Q: Two sequences open this discussion: the target, vibriobactin-specific isochorismatase from Rhodobacterales (possibly one domain of it), and the starting antibody Fv, with heavy chain H: and light chain L:. Numbers simply count along each chain.
Target: MTGQLTLEIMRRDIAEALRMPPEEIADDNHLGDLGLDSVALMQLLMRWEELQPSIEPAHLYEAETLAEWWAIVQAGRA
Starting antibody: VH: EVQLVESGGGLVQPGGSLRLSCAASGFTFSDFNMHWVRQAPGKGLEWVARIRNVANIINYADSVKGRFTISADTSKNTAYLQMNSLRAEDTAVYYCARTVKLGLRLFILYWGQGTLVTVSS VL: DIQMTQSPSSLSASVGDRVTITCRASQDISKYFAWYQQKPGKAPKLLIYSVDNLQSGVPSRFSGSGSGTDFTLTISSLQPEDFATYYCQQHRTSRYTFGQGTKVEIK

Here is the predicted structure of the unmutated complex.
Amino acid sequence: MTGQLTLEIMRRDIAEALRMPPEEIADDNHLGDLGLDSVALMQLLMRWEELQPSIEPAHLYEAETLAEWWAIVQAGRA
Amino acid sequence: EVQLVESGGGLVQPGGSLRLSCAASGFTFSDFNMHWVRQAPGKGLEWVARIRNVANIINYADSVKGRFTISADTSKNTAYLQMNSLRAEDTAVYYCARTVKLGLRLFILYWGQGTLVTVSS
Amino acid sequence: DIQMTQSPSSLSASVGDRVTITCRASQDISKYFAWYQQKPGKAPKLLIYSVDNLQSGVPSRFSGSGSGTDFTLTISSLQPEDFATYYCQQHRTSRYTFGQGTKVEIK
Repeated sequence: MTGQLTLEIMRRDIAEALRMPPEEIADDNHLGDLGLDSVALMQLLMRWEELQPSIEPAHLYEAETLAEWWAIVQAGRA
Repeated sequence: EVQLVESGGGLVQPGGSLRLSCAASGFTFSDFNMHWVRQAPGKGLEWVARIRNVANIINYADSVKGRFTISADTSKNTAYLQMNSLRAEDTAVYYCARTVKLGLRLFILYWGQGTLVTVSS
Repeated sequence: DIQMTQSPSSLSASVGDRVTITCRASQDISKYFAWYQQKPGKAPKLLIYSVDNLQSGVPSRFSGSGSGTDFTLTISSLQPEDFATYYCQQHRTSRYTFGQGTKVEIK
């Protein structure tokens, strides 16, 4: 339950980091355009790895959108 | 040193098929997006397809969707472009390419030297 | 798809000239924009990324500017090795597109 990373947890966490409503974070938005910087990105990746230790942060680094991050998180559950 | 080497180009008749290969070295293949970009003789660049193999994220240009299939074999560090139902307008030099993240954005940085595909009767 | 329109399609210039090439996107692409140089028989080479950042090894006579939909490549003093075709490219969406190219030829 706790420790299960979901798309909506990721959306909420991004929204909090950007001080935006979650509904303004589209799956295909480039998160750098919304103001996400490298420090915030690394903090998010660390938080998500804590929730789902199977995540490989290097794989998430080479992605730009919430949809891509979510696809990588889902692939890592196998 | 990052290297990309395309192969498999040649002469093929309309309606035929061809498989291109892109042998990669000098990097961890599963970490990166791989792309195919083509250029018809005397014409500009046209993006064709990309694959992010670890998550099976694949996108195609409309001009090739349904006819071309991009794939990858991580154990061989090789990307492929299967081209079916070839048309004269598919005649081009085909480059494979790899992105790099510069800042927060991905850019195509590494290119192979290309392989020529000629579709002609 | 996002259309990228370059202007001019070709130009003739002399060594030492200041050359300006423009590119317009059909919609806002933020800074998901690059300039490539291609010489005959060679693969394209990344010149400028994120609108105005020079890639490693690119001479300082090259510069980029613009935002959103309108972008400019400038060569402040054209050199013999700069005669090539230049492409703009957007990667804001999952389906990348290039401009049609601008050929820079010796006058």
Where does the antibody sit?

A: The complexes are models, and the direction of every binding change is a computed prediction that no measurement has confirmed. The modelled site combines helices with the loops between them, and it is rich in acid. H:R50 forms a salt bridge with target E68, and L:R92 forms one with target D33. Between the charges lie greasier patches: H:A55 and H:I57 rest on target A71, H:L104 touches target D37, and H:F32 and H:L106 lie against target E62. H:K101 reaches the backbone of target Y61 and A63, and H:R52 that of target H59. On the light chain, L:S30 hydrogen-bonds target D33, and L:Y32 covers target H30 and D33.

Q: Take H:D31->N/H:T99->Q/H:L106->P as the first round. One mutation is in CDR-H1 and two are in CDR-H3. What happens?

A: This triple is predicted to bind worse, so the parent sequence stays as it is. Before the change, H:D31 and H:T99 make only marginal contact, near target E62. H:L106 does more, lying against target E62 and E64 and hydrogen-bonding E64 through its own backbone. None of the three new side chains is placed reliably. Proline stiffens a loop, which may disturb H:L106's position, but the round can't separate the three mutations.

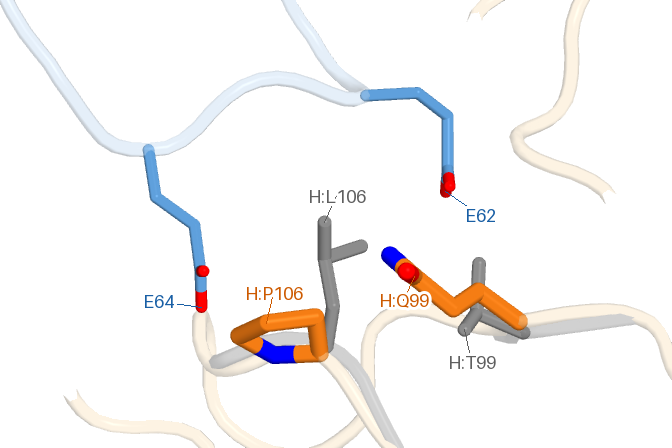
H:L106->P and H:T99->Q near target E62 and E64, laid onto the earlier pose, with old side chains gray, new ones orange and target residues blue. These views use one predicted model apiece and draw its polar contacts as dashes; the text goes by what most predictions agree on, which may be fewer bonds.

Q: The next round pairs H:A55->F in CDR-H2 with L:Y32->L in CDR-L1. How does that compare with the same parent?

A: The modelled interface deteriorates, and neither mutation is kept. H:A55 is a small residue resting on target A71 and I72, while L:Y32 covers target H30 and D33. The model finds no dependable position for either replacement. Phenylalanine is far larger than alanine and may not fit there, though the loss of the tyrosine could matter just as much.

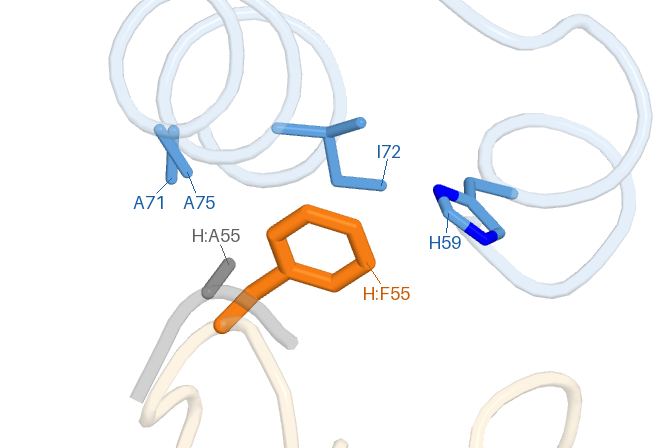
H:A55->F near target H59, A71, I72 and A75.

Q: Now H:D31->N/H:F32->H, two neighbours in CDR-H1.

A: This pair is predicted to bind better, and it becomes the parent sequence. H:N31 now rests on target A58, where the aspartate made only marginal contact with target H59 and E62. H:H32 keeps the phenylalanine's contact with target E62 and adds a hydrogen bond to it. Nearby, H:S30 settles against target H59, while H:K101 loses its hydrogen bond to the backbone of target A63. A polar histidine can hydrogen-bond an acid where phenylalanine can't, which probably helps, but the two mutations arrive together and share the credit.

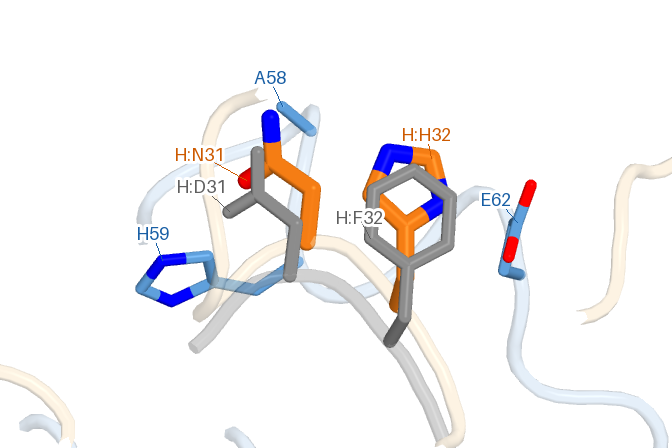
H:D31->N and H:F32->H near target A58, H59 and E62.

Q: Position 55 comes up again, this time alone: H:A55->Y.

A: It is predicted to destabilize the complex strongly, so alanine stays. H:A55 touches target A71 and I72, and the tyrosine gets no trustworthy placement in the model. Size is the likely problem: a large aromatic ring replaces a single methyl group on a surface that the alanine already meets closely.

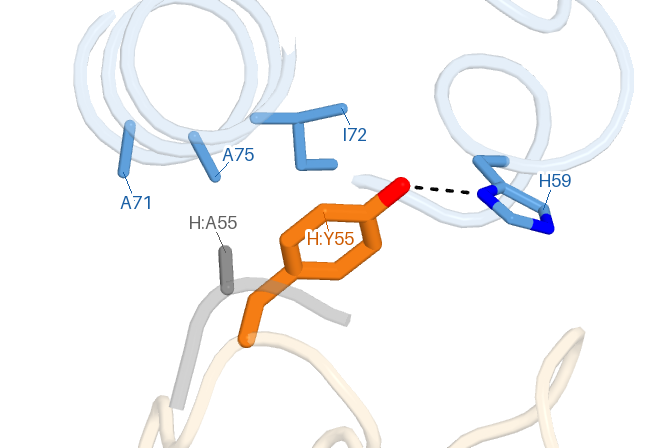
H:A55->Y near target H59, A71, I72 and A75.

Q: H:S30->T in CDR-H1 looks much gentler. Is it?

A: No, it is predicted to bind much worse, and the parent sequence is unchanged. H:S30 both hydrogen-bonds and touches target H59. Threonine keeps the hydroxyl group and adds only a methyl, yet its position can't be modelled with confidence. The extra bulk may be too much beside the histidine, though the contacts alone don't account for so large a drop.

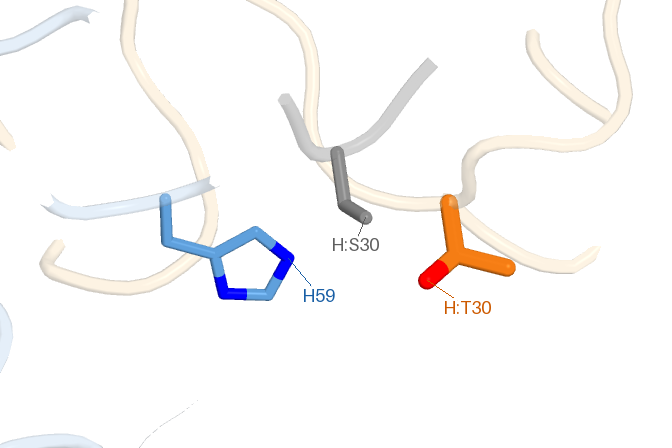
H:S30->T near target H59.

Q: What about H:I57->R in CDR-H2? Target E68 is right there, so a positive charge sounds plausible.

A: Even so, the modelled interface deteriorates badly, and isoleucine is retained. H:I57 lies against target E68 and A71, and the arginine has no reliable pose. H:R50 already pairs with target E68, so a second arginine may add little there while giving up a compact, greasy contact with A71.

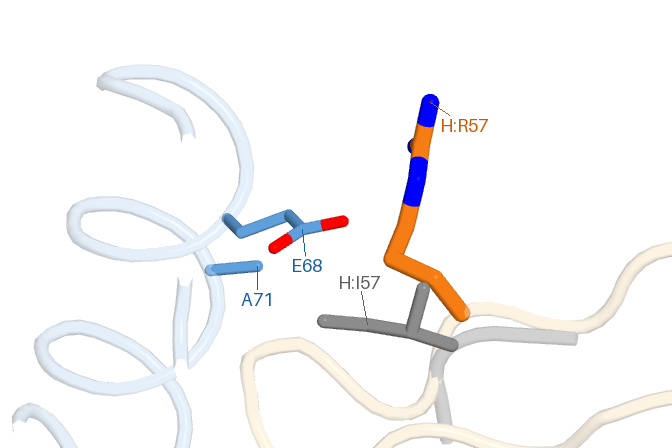
H:I57->R near target E68 and A71, laid onto the earlier pose.

Q: Next is H:L104->M, in the middle of CDR-H3.

A: It is predicted to bind better, and methionine enters the parent sequence. The leucine touches target G32 and D37. The methionine keeps both contacts and also reaches target L36 and L41, at the cost of a hydrogen bond from H:N33 to the backbone of target E62. Since this is the only mutation, the gain belongs to it. The likely reason is that methionine is longer and unbranched, so it can cover more greasy surface.

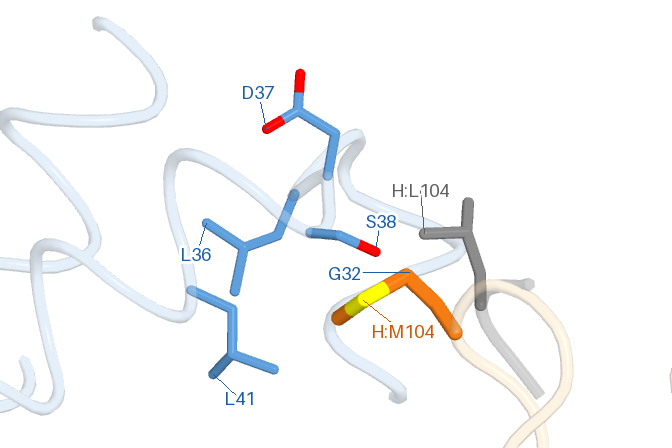
H:L104->M near target G32, L36, D37, S38 and L41.

Q: Consider H:N31->D/H:T99->D/L:Y32->S, which spans three loops.

A: This combination is predicted to destabilize the complex strongly, and none of it is kept. In the parent, H:N31 rests on target A58, H:T99 hydrogen-bonds target E62, and L:Y32 touches target H30 and D33 while hydrogen-bonding D33. All three replacements lack a dependable pose. Two new negative charges on an acidic surface are a reasonable suspect, but the lost tyrosine ring may contribute as well.

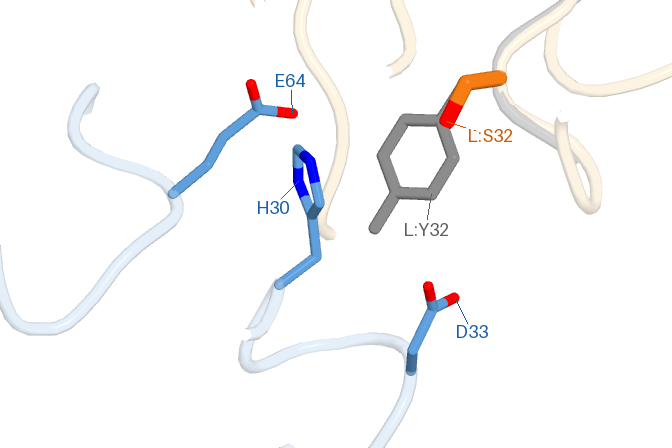
L:Y32->S near target H30, D33 and E64, laid onto the earlier pose.

Q: And H:S30->Q/H:A55->Y/H:K101->H?

A: The modelled interface is far poorer, so the parent sequence carries on. H:S30 holds target H59, H:A55 meets target A71 and I72, and H:K101 hydrogen-bonds the backbone of target Y61, touches its side, and uses its own backbone to bond target E62. No new side chain is confidently placed. H:A55->Y is already predicted to be very harmful alone, so it could explain much of the fall; what the other two add is unknown.

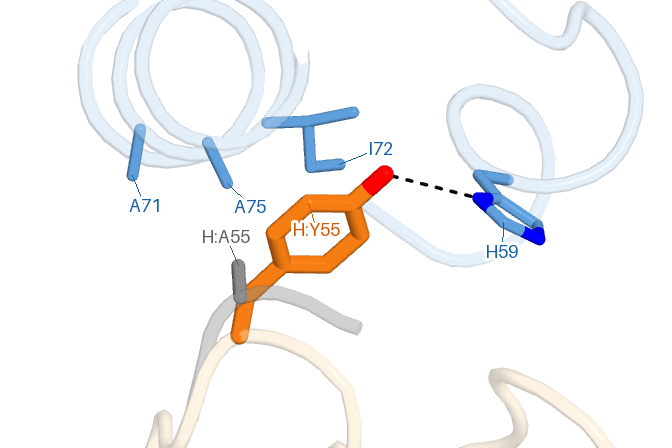
H:A55->Y near target H59, A71, I72 and A75.

Q: How does H:R50->Y/H:I57->M/H:T99->A fare?

A: Much worse binding is predicted, and all three mutations are dropped. H:R50 has a salt bridge with target E68, H:I57 touches E68 and A71, and H:T99 hydrogen-bonds target E62. The replacements can't be placed reliably. Tyrosine carries no positive charge to pair with the glutamate, which is probably costly, although the round doesn't isolate that loss from the other two.

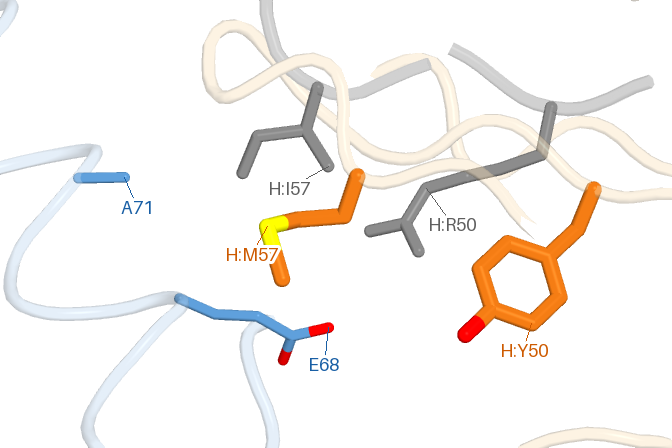
H:I57->M and H:R50->Y near target E68 and A71.

Q: On the light chain, L:R92->K in CDR-L3 swaps one positive residue for another.

A: Predicted binding is essentially unchanged, so the arginine remains in the parent sequence. L:R92 bonds target H30 through its backbone and forms a salt bridge with target D33. The lysine keeps the backbone bond and rests on H30, but the salt bridge disappears. Its loss seems to cost little, perhaps because a positive charge still sits in the same acidic neighbourhood.

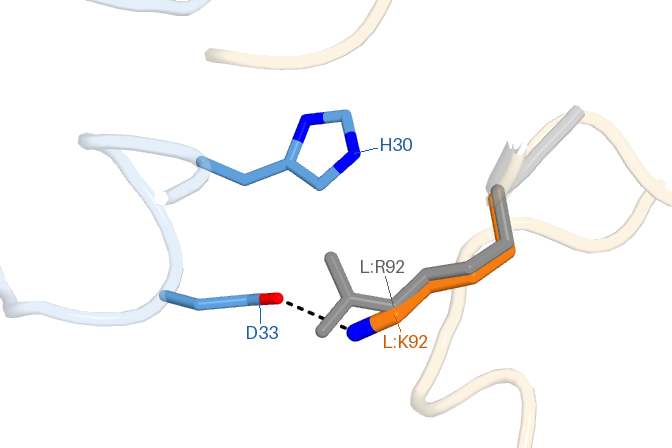
L:R92->K near target H30 and D33.

Q: H:N31->D/H:H32->F/H:R105->H puts the original residues back at 31 and 32 and changes CDR-H3 too. What follows?

A: It is predicted to bind much worse, and the parent sequence stands. H:D31 still touches target A58, and H:F32 still lies against target E62 but without the histidine's hydrogen bond. H:S30 also loses its packing on target H59, while H:N33 regains a bond to the backbone of E62. Position 105 makes only slight contact with target E64 either way. The missing polar contact with E62 fits the decline, though three mutations share it.

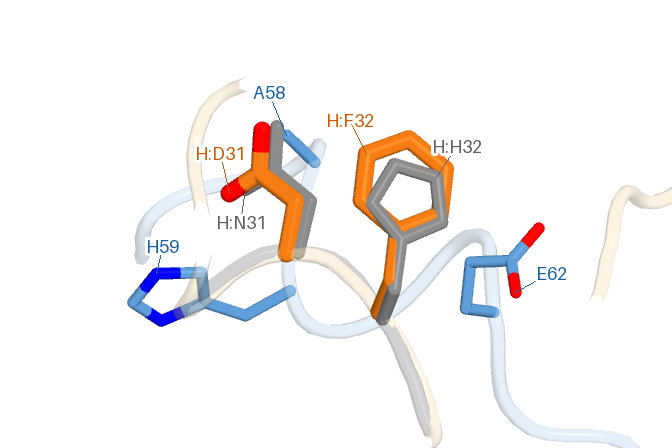
H:N31->D and H:H32->F near target A58, H59 and E62.

Q: Then H:K101->I/H:L106->Y, both in CDR-H3.

A: The pair is predicted to destabilize the complex strongly, so neither is carried forward. H:K101 hydrogen-bonds the backbone of target Y61 and covers that residue, and H:L106 lies against target E62 and E64. Both new side chains lack a reliable position. Isoleucine can't form the lysine's side-chain hydrogen bond, a probable loss, but the larger tyrosine may be at fault too.

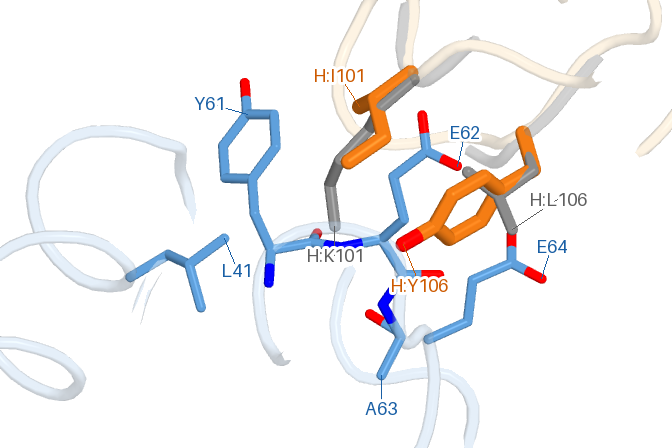
H:L106->Y and H:K101->I near target L41, Y61, E62, A63 and E64, laid onto the earlier pose.

Q: Does H:N31->S, on its own, tell us more about position 31?

A: Yes: it is predicted to bind worse, and asparagine is kept. The asparagine rests on target A58, while the serine makes only faint contact with A58, H59 and E62. Serine is shorter, so it probably covers less of the target.

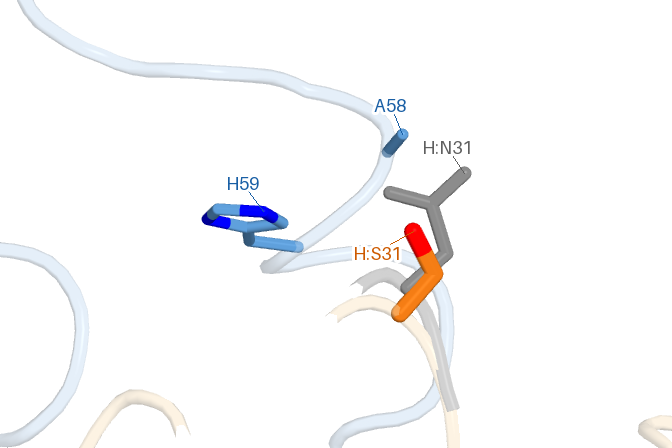
H:N31->S near target A58 and H59.

Q: L:R92->K returns alongside two others: H:N53->S/L:H91->N/L:R92->K.

A: Together they are predicted to bind better, and all three join the parent sequence. Position 53 has no steady target contact before or after. L:H91 only grazes target E64, and L:N91 loses even that. L:K92 gives up the arginine's bonds to target H30 and D33 for a slight touch on D33. L:S30's bond to D33, L:Y32's packing on H30 and H:L106's backbone bond to E64 also go. In return, H:R105 now packs on H30 and hydrogen-bonds it. That may offset some losses, but the contacts don't clearly explain the gain. The lysine alone changes almost nothing, so the benefit seems to need at least one partner.

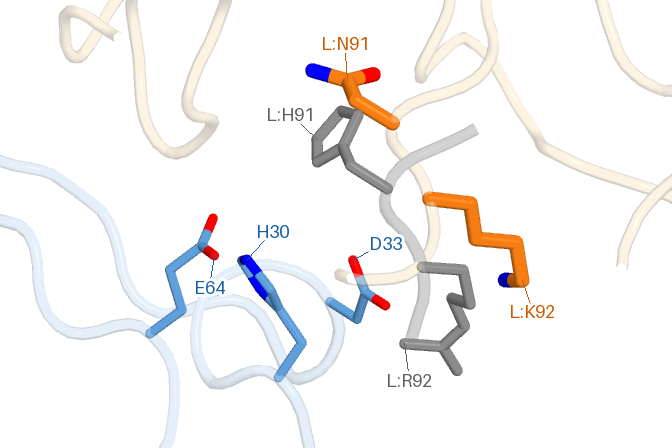
L:R92->K and L:H91->N near target H30, D33 and E64.

Q: With H:R105 now engaged, what does H:S30->Y/H:T99->A/H:R105->E do?

A: The modelled interface deteriorates severely, and the parent sequence is unchanged. H:R105 bonds target H30 and forms a salt bridge with target D33. The glutamate keeps a bond to H30 but loses the salt bridge and sits near target E64, a like charge. H:Y30 still touches target H59 without the serine's hydrogen bond, and position 99 barely changes. H:R52 gains a salt bridge with target E62, evidently not enough to compensate. Reversing the charge at 105 is a likely contributor, not a proven sole cause.

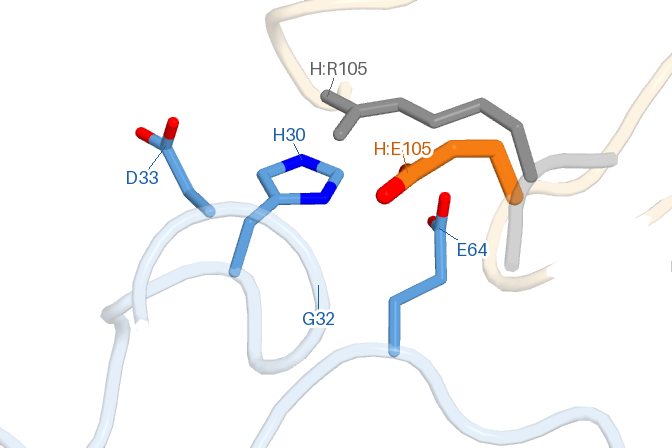
H:R105->E near target H30, G32, D33 and E64.

Q: Try H:N31->D/H:K101->Q/H:M104->R.

A: This triple is predicted to bind much worse and is set aside. The parent residues rest on target A58 (H:N31), bond the backbone of target Y61 (H:K101), and cover target G32, L36, D37 and L41 (H:M104). None of the replacements has a trustworthy pose. A charged arginine is a poor match for the leucines that methionine covers, which may be part of the problem, but the three effects can't be separated.

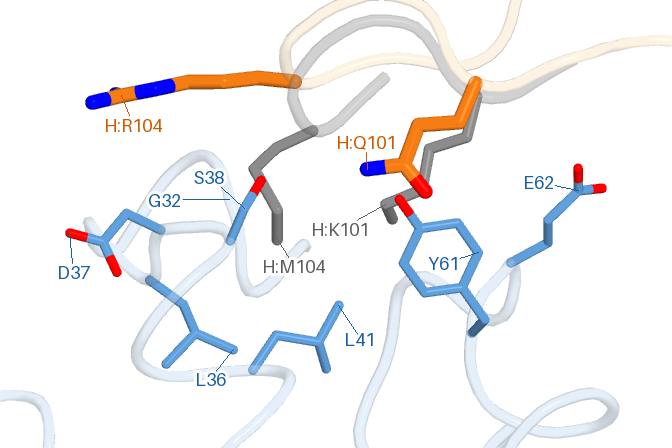
H:M104->R and H:K101->Q near target G32, L36, D37, S38, L41, Y61 and E62.

Q: And H:M104->L/H:L106->F, which restores the original leucine at 104?

A: Strong destabilization is predicted, and both residues revert to the parent's. H:M104 covers target G32, L36, D37 and L41, and H:L106 packs on target E62 and E64. Neither new side chain is placed with confidence. Leucine is shorter than methionine and probably gives up some of that coverage; the bulkier phenylalanine may add its own cost.

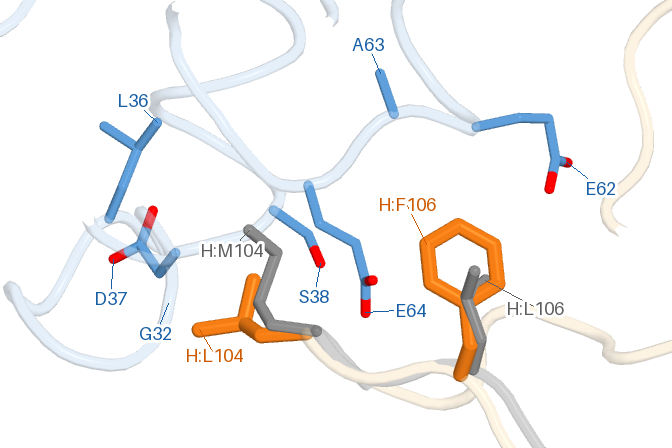
H:M104->L and H:L106->F near target G32, L36, D37, S38, E62, A63 and E64.

Q: Which sequence is the overall best?

A: It is the parent sequence that came out of H:N53->S/L:H91->N/L:R92->K, which also carries H:D31->N/H:F32->H and H:L104->M. It is predicted to bind much better than the starting antibody, with moderate confidence in the modelled interface.
Final antibody: VH: EVQLVESGGGLVQPGGSLRLSCAASGFTFSNHNMHWVRQAPGKGLEWVARIRSVANIINYADSVKGRFTISADTSKNTAYLQMNSLRAEDTAVYYCARTVKLGMRLFILYWGQGTLVTVSS VL: DIQMTQSPSSLSASVGDRVTITCRASQDISKYFAWYQQKPGKAPKLLIYSVDNLQSGVPSRFSGSGSGTDFTLTISSLQPEDFATYYCQQNKTSRYTFGQGTKVEIK

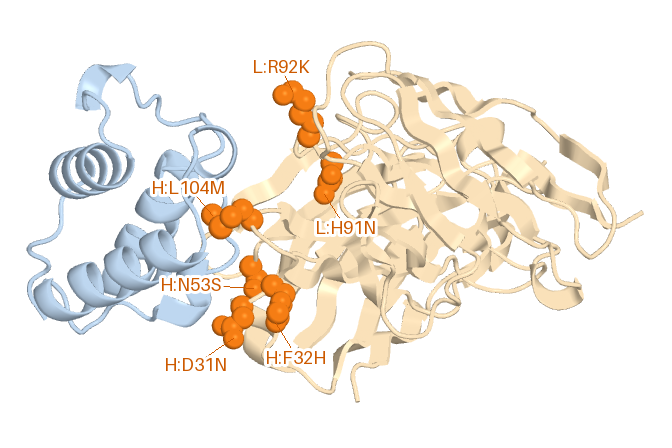
The whole final complex, with the target pale blue, the binder pale orange and the side chains that differ from the start shown as orange spheres.

Q: What does this target want from a binder?

A: The predictions favor a heavy chain that does most of the work, with small, greasy, polar and positive side chains each in their own place. At H:55, keep alanine against target A71 and I72; tyrosine alone is predicted to be very damaging. At H:30, keep serine beside target H59, since even threonine scores as a large loss. At H:57, a compact greasy residue suits target E68 and A71 better than arginine.

At H:104, methionine is favored over leucine because it reaches target L36 and L41. At H:31, asparagine beats serine against target A58. Histidine at H:32 can bond target E62, though its benefit was only seen together with asparagine 31.

Other lessons are less certain, because the mutations came in groups. Keeping H:R50 near target E68, H:K101 at target Y61, H:L106 by target E62 and E64, and L:Y32 by target D33 looks prudent, as every round that changed one of them is predicted to lose. Positive charge suits the acidic surface, and H:R105 beside target D33 fits that pattern, but I57->R shows that charge doesn't help everywhere. At L:92, arginine and lysine are nearly interchangeable when swapped alone. Avoid extra bulk at H:30 and H:55, and be wary of added negative charge facing target D33, E62 and E64.